A phenylalanine, set in a loop just beyond a helix rich in leucine, valine and arginine, was the most distinctive residue of this site. The target was an SRPBCC domain-containing protein from Alphaproteobacteria, possibly a single domain of it.

Target sequence: MTIRWLDGFEPANSPVHVVNRIETVTDPQLVWRRLIRAADWPLIYANANKVKIEGGGADLFAGAHFTWRTFGVALKTRVTEFEPETRIAWLAESTGVRAYHAWLITPRNGGGCTILTEETQHGLVARVGRRLFPDRMERWHQKWLEALAA

Starting sequence of the 64-residue minibinder: KLTEEKLDKFEERFQEAAKEYAKENGIYSDDSEDIFEAYMASHPKDFEKMAKELEEEYGEDEDR

Folding the sequences together gives this model.
Amino acid sequence: MTIRWLDGFEPANSPVHVVNRIETVTDPQLVWRRLIRAADWPLIYANANKVKIEGGGADLFAGAHFTWRTFGVALKTRVTEFEPETRIAWLAESTGVRAYHAWLITPRNGGGCTILTEETQHGLVARVGRRLFPDRMERWHQKWLEALAA
Amino acid sequence: KLTEEKLDKFEERFQEAAKEYAKENGIYSDDSEDIFEAYMASHPKDFEKMAKELEEEYGEDEDR
């Protein structure tokens, strides 16, 4: 099973591509609940803050719009893929950045799951940021995975 | 269109600004990411402003 990409955001067509993976004994249902509870992201992922879901509530859902900050950038974000306990993806936008961030949770035989997250980005800000800090996103996304997998 | 030279110039300008900010504010770190994050938190629009300035310069065709 692999990430499903939004047209134009495939890795081959994107100047920025980040891939992170973790295996865990934690049940896929619990990982899913932690992942979609975006209002609580700042409690488990230090690089996320000011999460506000349009319409209120704590959890993401199919087609949700939300705003948040990560890596010092304020993002307007829309959920574009939502398959409970399996897949979520969103398109985030700010000046000079368009980013597609996707997640895949795959149950393991014998219990637990693998969590795959990949992100592709376009735009001048994305290109320069990647050159300045070539591994920063991977290091932070791994911290996010560790929190989800705990 | 951006060339490697323009990206190099942007990178250099941003790093210089972030280092100047750190010195002025007593921020000492061996990790440039700490300095970068502190600068962006304090000057959230400077990165975007530098990007816009580069886009304006890039409006001329330099593919030859």
């Amino acid at each position: 099973m692999t990430i499903r990409w939004l047209d134009g955001f495939e890795p081959a067509n994107s100047p920025v591509h980040v891939v992170n993976r973790i295996e865990t004994v934690t049940d896929p249902q619990l990982v899913w609940r932690r992942l979609i509870r975006a209002a609580d992201w700042p409690l488990i992922y230090a690089n996320a803050n000011k999460v506000k879901i349009e319409g209120g509530g704590a959890d993401l859902f199919a087609g949700a719009h939300f705003t948040w900050r990560t890596f010092g950038v304020a993002l307007k974000t829309r959920v574009t893929e939502f398959e409970p306990e399996t897949r979520i993806a969103w398109l985030a936008e700010s000046t000079g950045v368009r980013a597609y961030h996707a997640w895949l949770i795959t149950p393991r035989n014998g219990g637990g799951c693998t969590i795959l997250t990949e992100e592709t980005q376009h735009g001048l800000v994305a290109r320069v940021g990647r050159r300045l800090f070539p591994d920063r996103m991977e290091r932070w996304h791994q911290k996010w995975l560790e929190a989800l997998a705990a | 269109k951006l060339t490697e030279e323009k990206l190099d110039k942007f990178e250099e300008r941003f790093q210089e600004a972030a280092k100047e900010y750190a010195k002025e504010n007593g921020i000492y770190s061996d990790d440039s990411e700490d300095i970068f994050e502190a600068y962006m938190a304090s000057h959230p629009k400077d990165f975007e402003k530098m990007a816009k300035e580069l886009e304006e310069e890039y409006g001329e065709d330099e593919d030859r």

All structures and binding effects here came from computation rather than measurement. Each trial modified the best design so far, called the reference. The first reference was the starting design, which could not be placed reliably on the target.

## Trial 1: position 8

Lysine went in place of the binder's Asp8, a first-helix residue with no assignable contacts. Relative to the reference, this left the predicted association about the same. The charge reversal produced no reliable pose and was not kept.

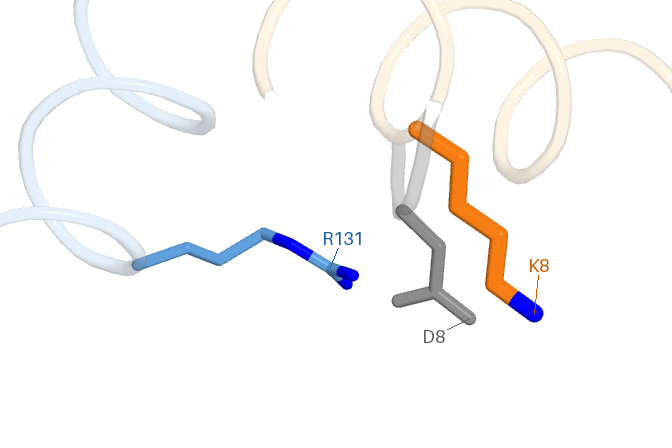
Lysine in place of Asp8 beside target Arg131, with the old side chain gray, the new one orange and target residues blue. Here and below, any dashes link polar atoms that lie close in one sampled model; some don't hold up in repeat predictions, and the text doesn't count them.

## Trial 2: positions 8 and 14

The first helix received tyrosine in place of Asp8 and glutamine in place of Phe14, neither of which had defined contacts. Carrying both, the modelled complex appeared less stable than the reference. Its pose remained uncertain, so contacts could not explain the decline.

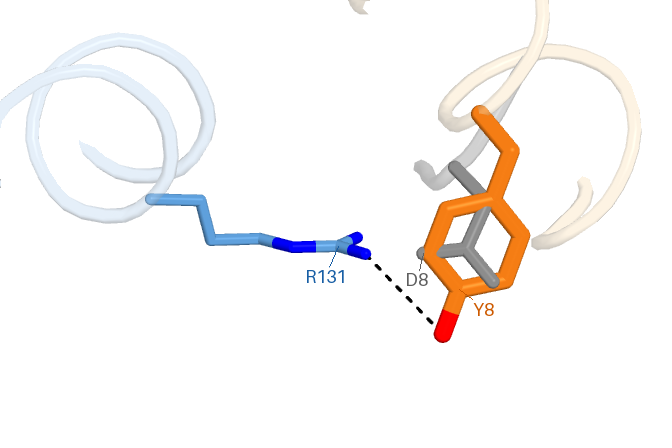
Tyrosine in place of Asp8, with target Arg131.

## Trial 3: positions 3 and 48

Alanine went in place of Thr3 in the first helix, and glutamine in place of Glu48 in the third. Neither old residue had known partners. The predicted effect on binding was a large improvement, and this design became the reference.

A well-defined pose emerged. Gln48 hydrogen-bonded to the target's Ser94 and the backbone of Thr95, and rested against Thr95, while Ala3 only grazed target Arg127. An amide can donate hydrogen bonds and is cheaper to bury than a carboxylate, which may explain the gain, although neither replacement was tested alone.

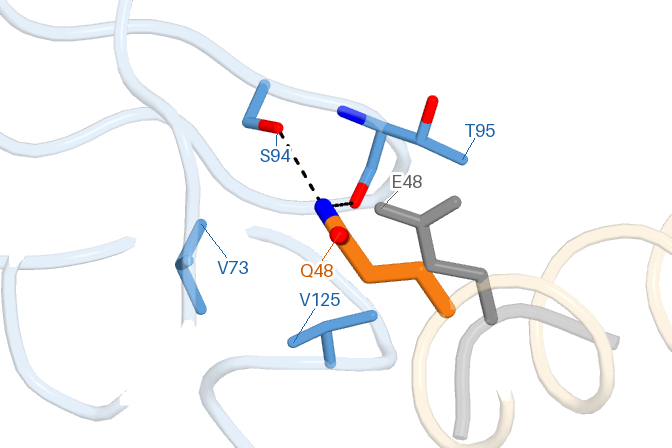
Glutamine in place of Glu48, with target Val73, Ser94, Thr95 and Val125.

## Trial 4: positions 10 and 52

Alanine went in place of Phe10, which lay against the target's Leu124, Val125 and Val128, and leucine in place of Lys52, which had no lasting contact. What followed was a severe impairment of predicted binding. The pose became uncertain, plausibly because alanine was too small to cover that hydrophobic patch, though Leu52 may have contributed.

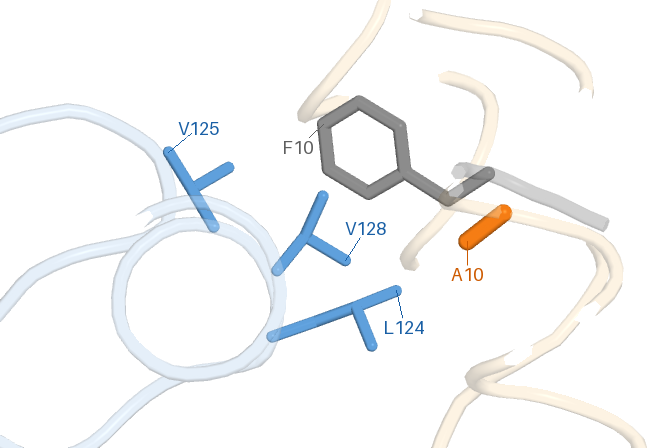
Alanine in place of Phe10, with target Leu124, Val125 and Val128.

## Trial 5: position 10

Tyrosine went in place of Phe10, the first-helix ring on the target's Leu124, Val125 and Val128. The variant was predicted to be much less able to bind. A single added hydroxyl cost the binder its defined pose, suggesting little tolerance here for extra length or polarity.

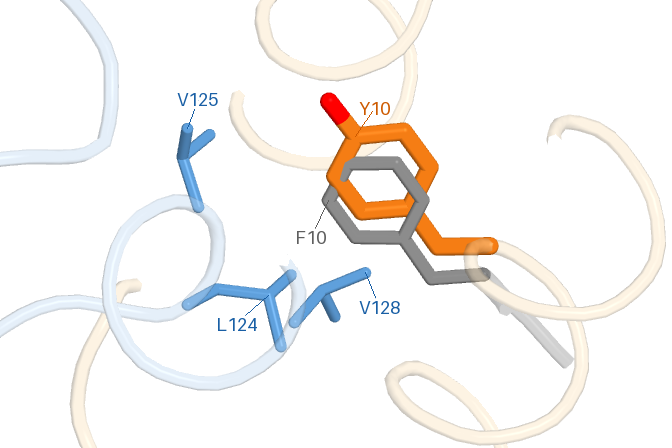
Tyrosine in place of Phe10, with target Leu124, Val125 and Val128.

## Trial 6: positions 11 and 33

Proline went in place of Glu11, which touched target Leu132 and formed a salt bridge with Arg131. Aspartate went in place of second-helix Glu33, which touched target Phe133 and paired with Arg139, near the like-charged Asp135. Relative to the reference, the pair greatly weakened the predicted association. No reliable pose remained. Proline may have disrupted the first helix, and the shorter aspartate may have fallen short of Arg139.

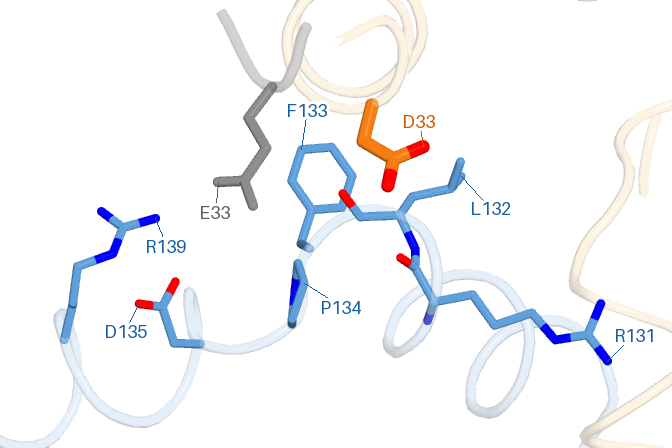
Aspartate in place of Glu33, overlaid on the reference pose, with target Phe133, Asp135 and Arg139.

## Trial 7: positions 14 and 55

Leucine went in place of Phe14, which sat on target Leu132, and aspartate in place of third-helix Glu55, which leaned on target Leu124. With these, the modelled complex appeared far less stable than the reference and lacked a dependable pose. Both new side chains were smaller, so either might have left a gap.

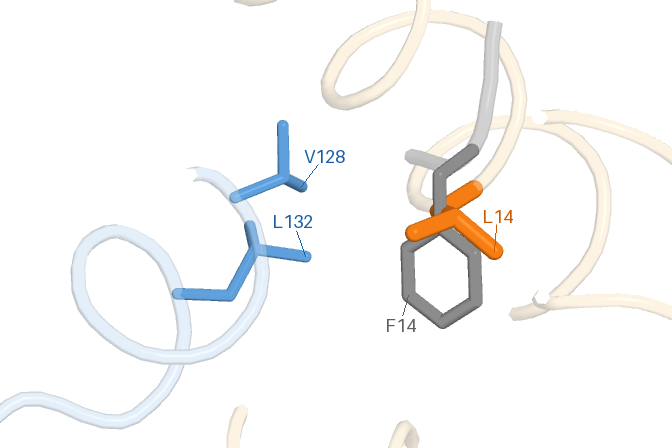
Leucine in place of Phe14, with target Val128 and Leu132.

## Trial 8: positions 14 and 63

Tryptophan went in place of Phe14, the partner of target Leu132, and alanine in place of Asp63, a tail residue salt-bridged to target Arg127. The computed effect on binding was a large reduction. The binder could no longer be placed reliably, perhaps through crowding by the larger ring, loss of the charge pair, or both.

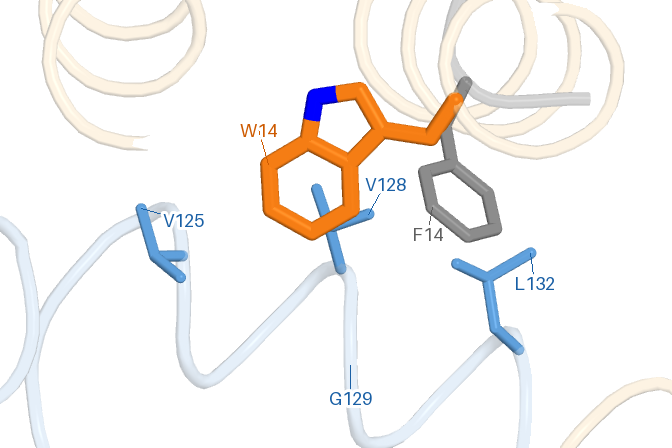
Tryptophan in place of Phe14, with target Val125, Val128, Gly129 and Leu132.

## Trial 9: positions 7 and 15

Threonine went in place of Leu7, which contacted the target's Leu124, Arg127, Val128 and Arg131, and lysine in place of Gln15, which touched target Leu132. What followed was an enhancement of predicted binding, and both were carried into the new reference.

Thr7 retained Val128 and Arg131, Lys15 still met Leu132, and the binder's Gln48 gained contact with target Val73. A smaller residue at position 7 may have let the binder settle differently, but the contacts gave no clear explanation and the credit could not be divided.

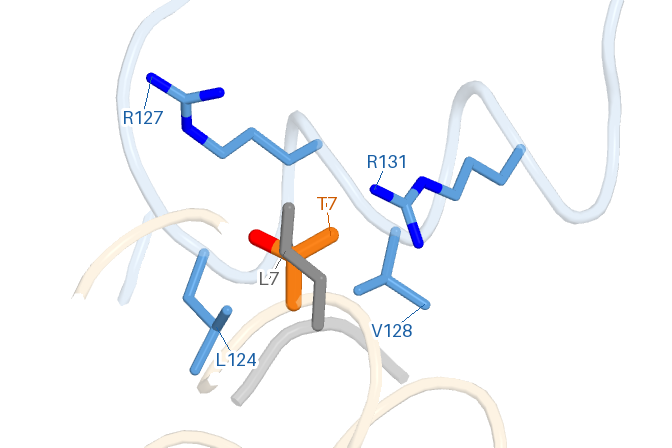
Threonine in place of Leu7, with target Leu124, Arg127, Val128 and Arg131.

## Trial 10: position 36

Glutamine went in place of second-helix Phe36, which nestled against the target's Leu132 and Phe133. This variant was expected to be far less able to bind. Gln36 kept Phe133 but lost Leu132, and a polar amide was probably a poor cover for these nonpolar side chains.

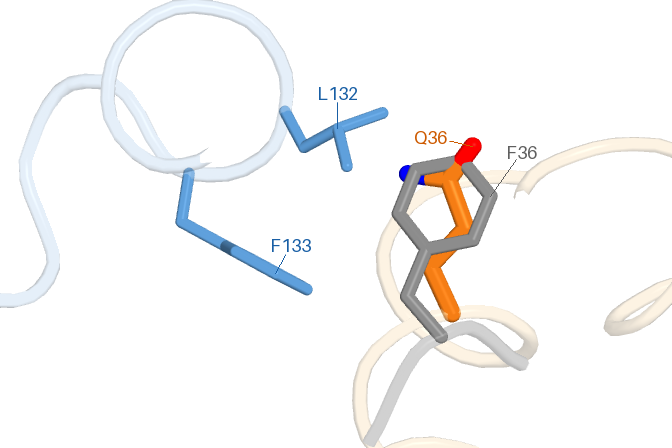
Glutamine in place of Phe36, with target Leu132 and Phe133.

## Trial 11: positions 48 and 55

Methionine went in place of Gln48, which touched target Val73 and hydrogen-bonded to Ser94 and Thr95. Leucine went in place of Glu55, the neighbor of target Leu124. Relative to the reference, they weakened the predicted association.

Met48 lay against Val73 and Val125, Leu55 met Thr95, and the binder's Phe47 left target Gly129. The new nonpolar contacts apparently did not make up for the lost hydrogen bonds and shifted packing.

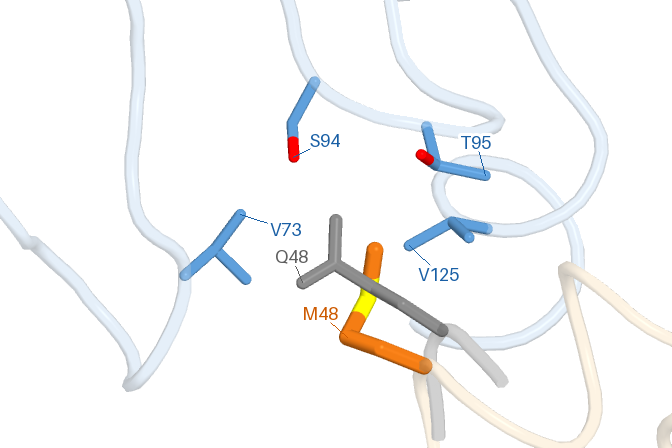
Methionine in place of Gln48, with target Val73, Ser94, Thr95 and Val125.

## Trial 12: position 14

Lysine went in place of Phe14, the ring on target Leu132. Carrying it, the modelled complex appeared much less stable than the reference, and its pose was unresolved. This lone replacement suggested that the position needed a well-fitting hydrophobic group, consistent with the earlier paired trials of glutamine, leucine and tryptophan.

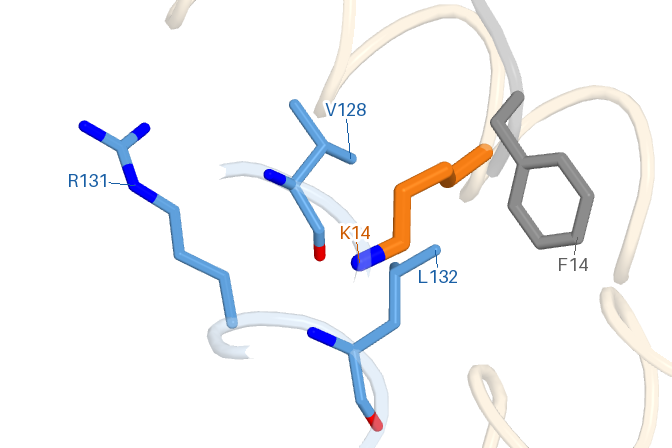
Lysine in place of Phe14, overlaid on the reference pose, with target Val128, Arg131 and Leu132.

## Trial 13: positions 37 and 51

Valine went in place of second-helix Glu37, which rested on target Phe133, and isoleucine in place of third-helix Ala51, which brushed target Leu124 and Val125. The effect on predicted binding was a steep reduction, with no trustworthy pose. Valine is short and unfavorable in helices, while isoleucine may have overfilled the space that alanine occupied.

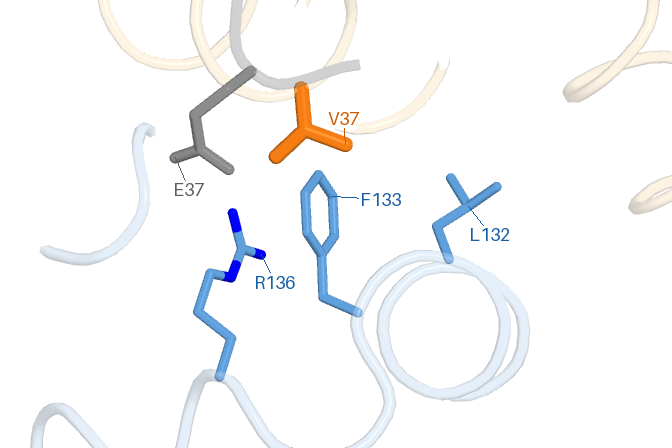
Valine in place of Glu37, overlaid on the reference pose, with target Leu132, Phe133 and Arg136.

## Trial 14: positions 4 and 33

Tryptophan went in place of Glu4, which only skimmed target Arg131, and glutamine in place of Glu33, which touched target Phe133 and paired with Arg139 near Asp135. What followed for predicted binding was impairment.

Trp4 lay against Arg131, while the binder's Glu11 lost its packing there. Gln33 made only glancing contacts and no salt bridge. That charge pair may have been worth more than relief from the repulsion with Asp135, though the tryptophan could also have been responsible.

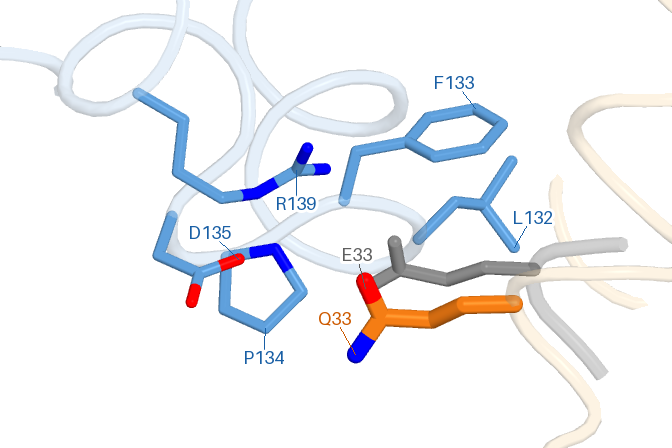
Glutamine in place of Glu33, with target Phe133, Asp135 and Arg139.

## Trial 15: positions 55 and 64

Tryptophan went in place of Glu55, which contacted target Leu124, and aspartate in place of the terminal Arg64, which lay near the like-charged target Arg98. The variant was predicted to be much less able to bind.

Asp64 formed a salt bridge with target Arg127, but Trp55 found no stable partner and the binder's Gln48 lost target Val73. A charge pair on a presumably flexible tail seemed unable to offset poorer packing along the third helix.

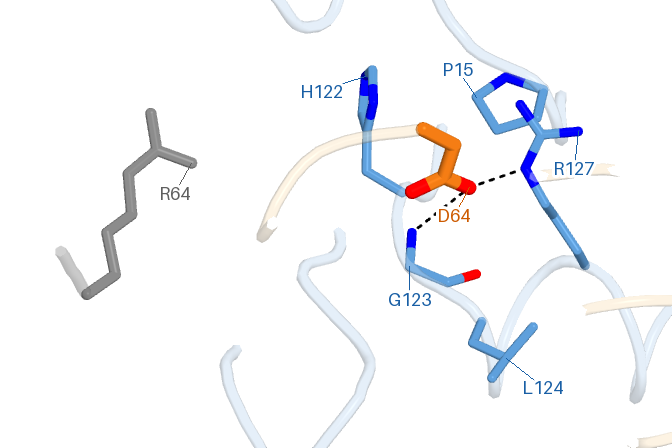
Aspartate in place of Arg64, with the old binder overlaid on the new pose, near target Leu124 and Arg127.

## Trial 16: position 47

Tryptophan went in place of third-helix Phe47, which spanned the target's Val125, Val128, Gly129 and Leu132. Relative to the reference, it sharply weakened the predicted association. Trp47 kept only Val125 and Gly129, and neighboring Gln48 lost target Val73. Glycine leaves a shallow hollow on a helix, and the larger ring probably could not sit in it as snugly.

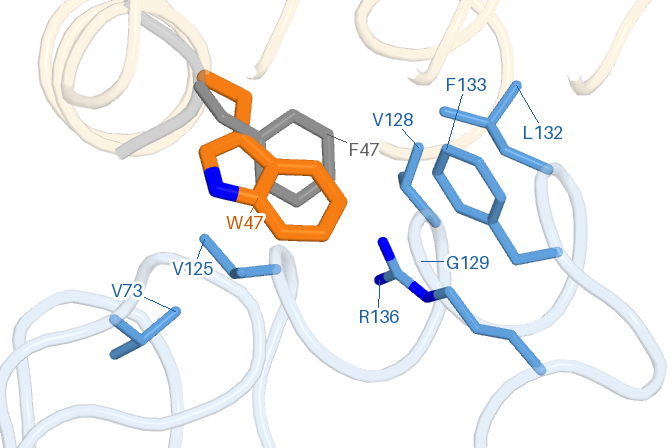
Tryptophan in place of Phe47, with target Val125, Val128, Gly129 and Leu132.

## Trial 17: positions 10 and 47

Lysine went in place of Phe10, then on target Leu124 and Val128, with tryptophan in place of Phe47, which covered the surface around target Gly129. Carrying both, the modelled complex appeared far less stable than the reference. Trp47 alone had retained a pose, but this pair did not, suggesting that a charge at position 10 did further harm.

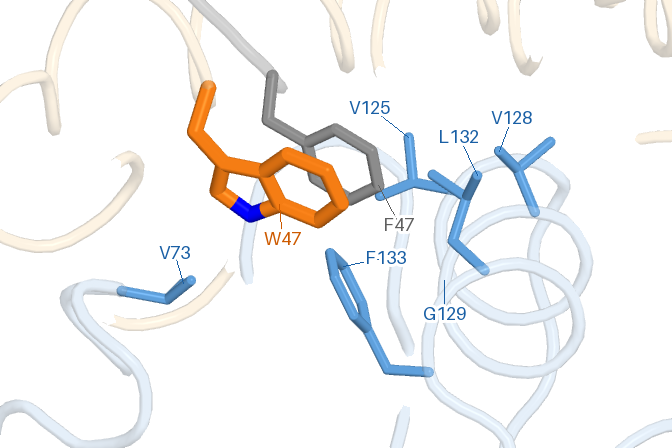
Tryptophan in place of Phe47, with target Val73, Val125, Gly129 and Leu132.

## Trial 18: position 37

Methionine went in place of Glu37, which lay against target Phe133. The computed effect on binding was a large reduction. Met37 touched both Phe133 and Arg136, while the binder's Gln48 lost target Val73. These contacts did not readily explain so large a drop, but methionine, like valine earlier, removed a negative charge near Arg136.

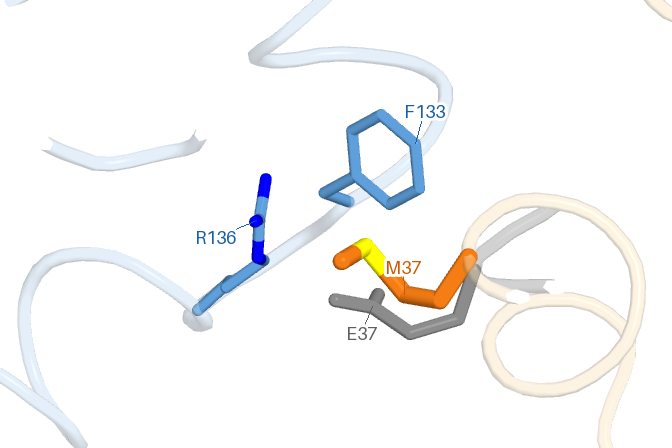
Methionine in place of Glu37, with target Phe133 and Arg136.

## Trial 19: position 10

Leucine went in place of Phe10, which rested on the target's Leu124 and Val128. What followed was an enhancement of predicted binding, and the variant became the reference.

Leu10 kept both partners. The binder's Thr7 gained a hydrogen bond to target Arg127, and Gln48 traded target Val73 for Val125. Leucine probably allowed a closer fit while still supplying the nonpolar bulk that alanine lacked, without the polarity of tyrosine or lysine.

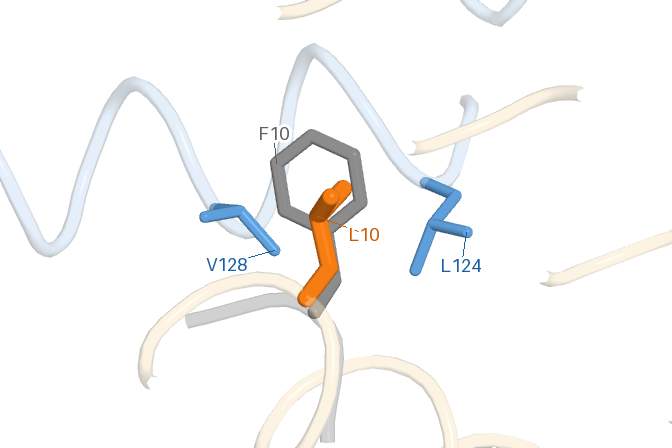
Leucine in place of Phe10, with target Leu124 and Val128.

## The final design

The design from trial 19 was the best overall, with a well-defined modelled interface and far better predicted binding than the start. It carried Ala3, Thr7, Leu10, Lys15 and Gln48.

Final sequence: KLAEEKTDKLEERFKEAAKEYAKENGIYSDDSEDIFEAYMASHPKDFQKMAKELEEEYGEDEDR

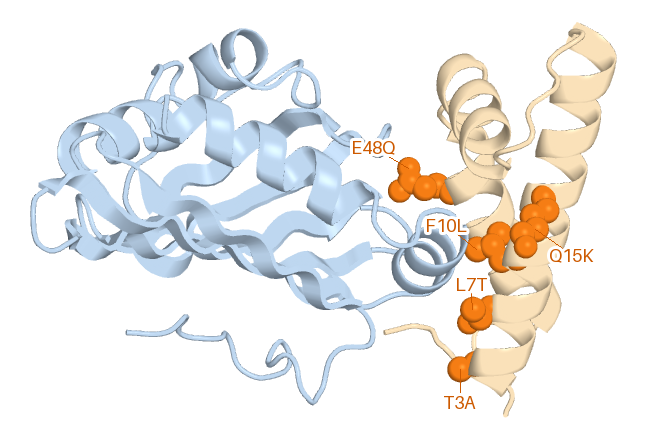
The final complex, with the target pale blue, the binder pale orange and side chains that differ from the start as orange spheres.

## What the predictions favored

The predictions favored closely fitted hydrophobic cover for the target surface from Leu124 to Phe133. On the binder, that meant leucine at position 10 against Leu124 and Val128, and phenylalanine at position 14 against Leu132, at 36 against Leu132 and Phe133, and at 47 over Val125, Val128, Gly129 and Leu132.

Polar partners surrounded this core. The binder's Gln48 hydrogen-bonded to target Ser94 and Thr95, and its Thr7 to target Arg127. Acidic residues met the target's arginines in the final model: Asp8 and Glu11 with Arg131, Glu37 with Arg136, and Glu33 with Arg139.

The predictions disfavored polar or charged side chains at binder positions 10, 14 and 36, tryptophan at 47, and methionine in place of Glu37. Paired trials also cautioned, less firmly, against proline in the first helix, extra bulk at 51, and replacing Glu33, Gln48 or Glu55.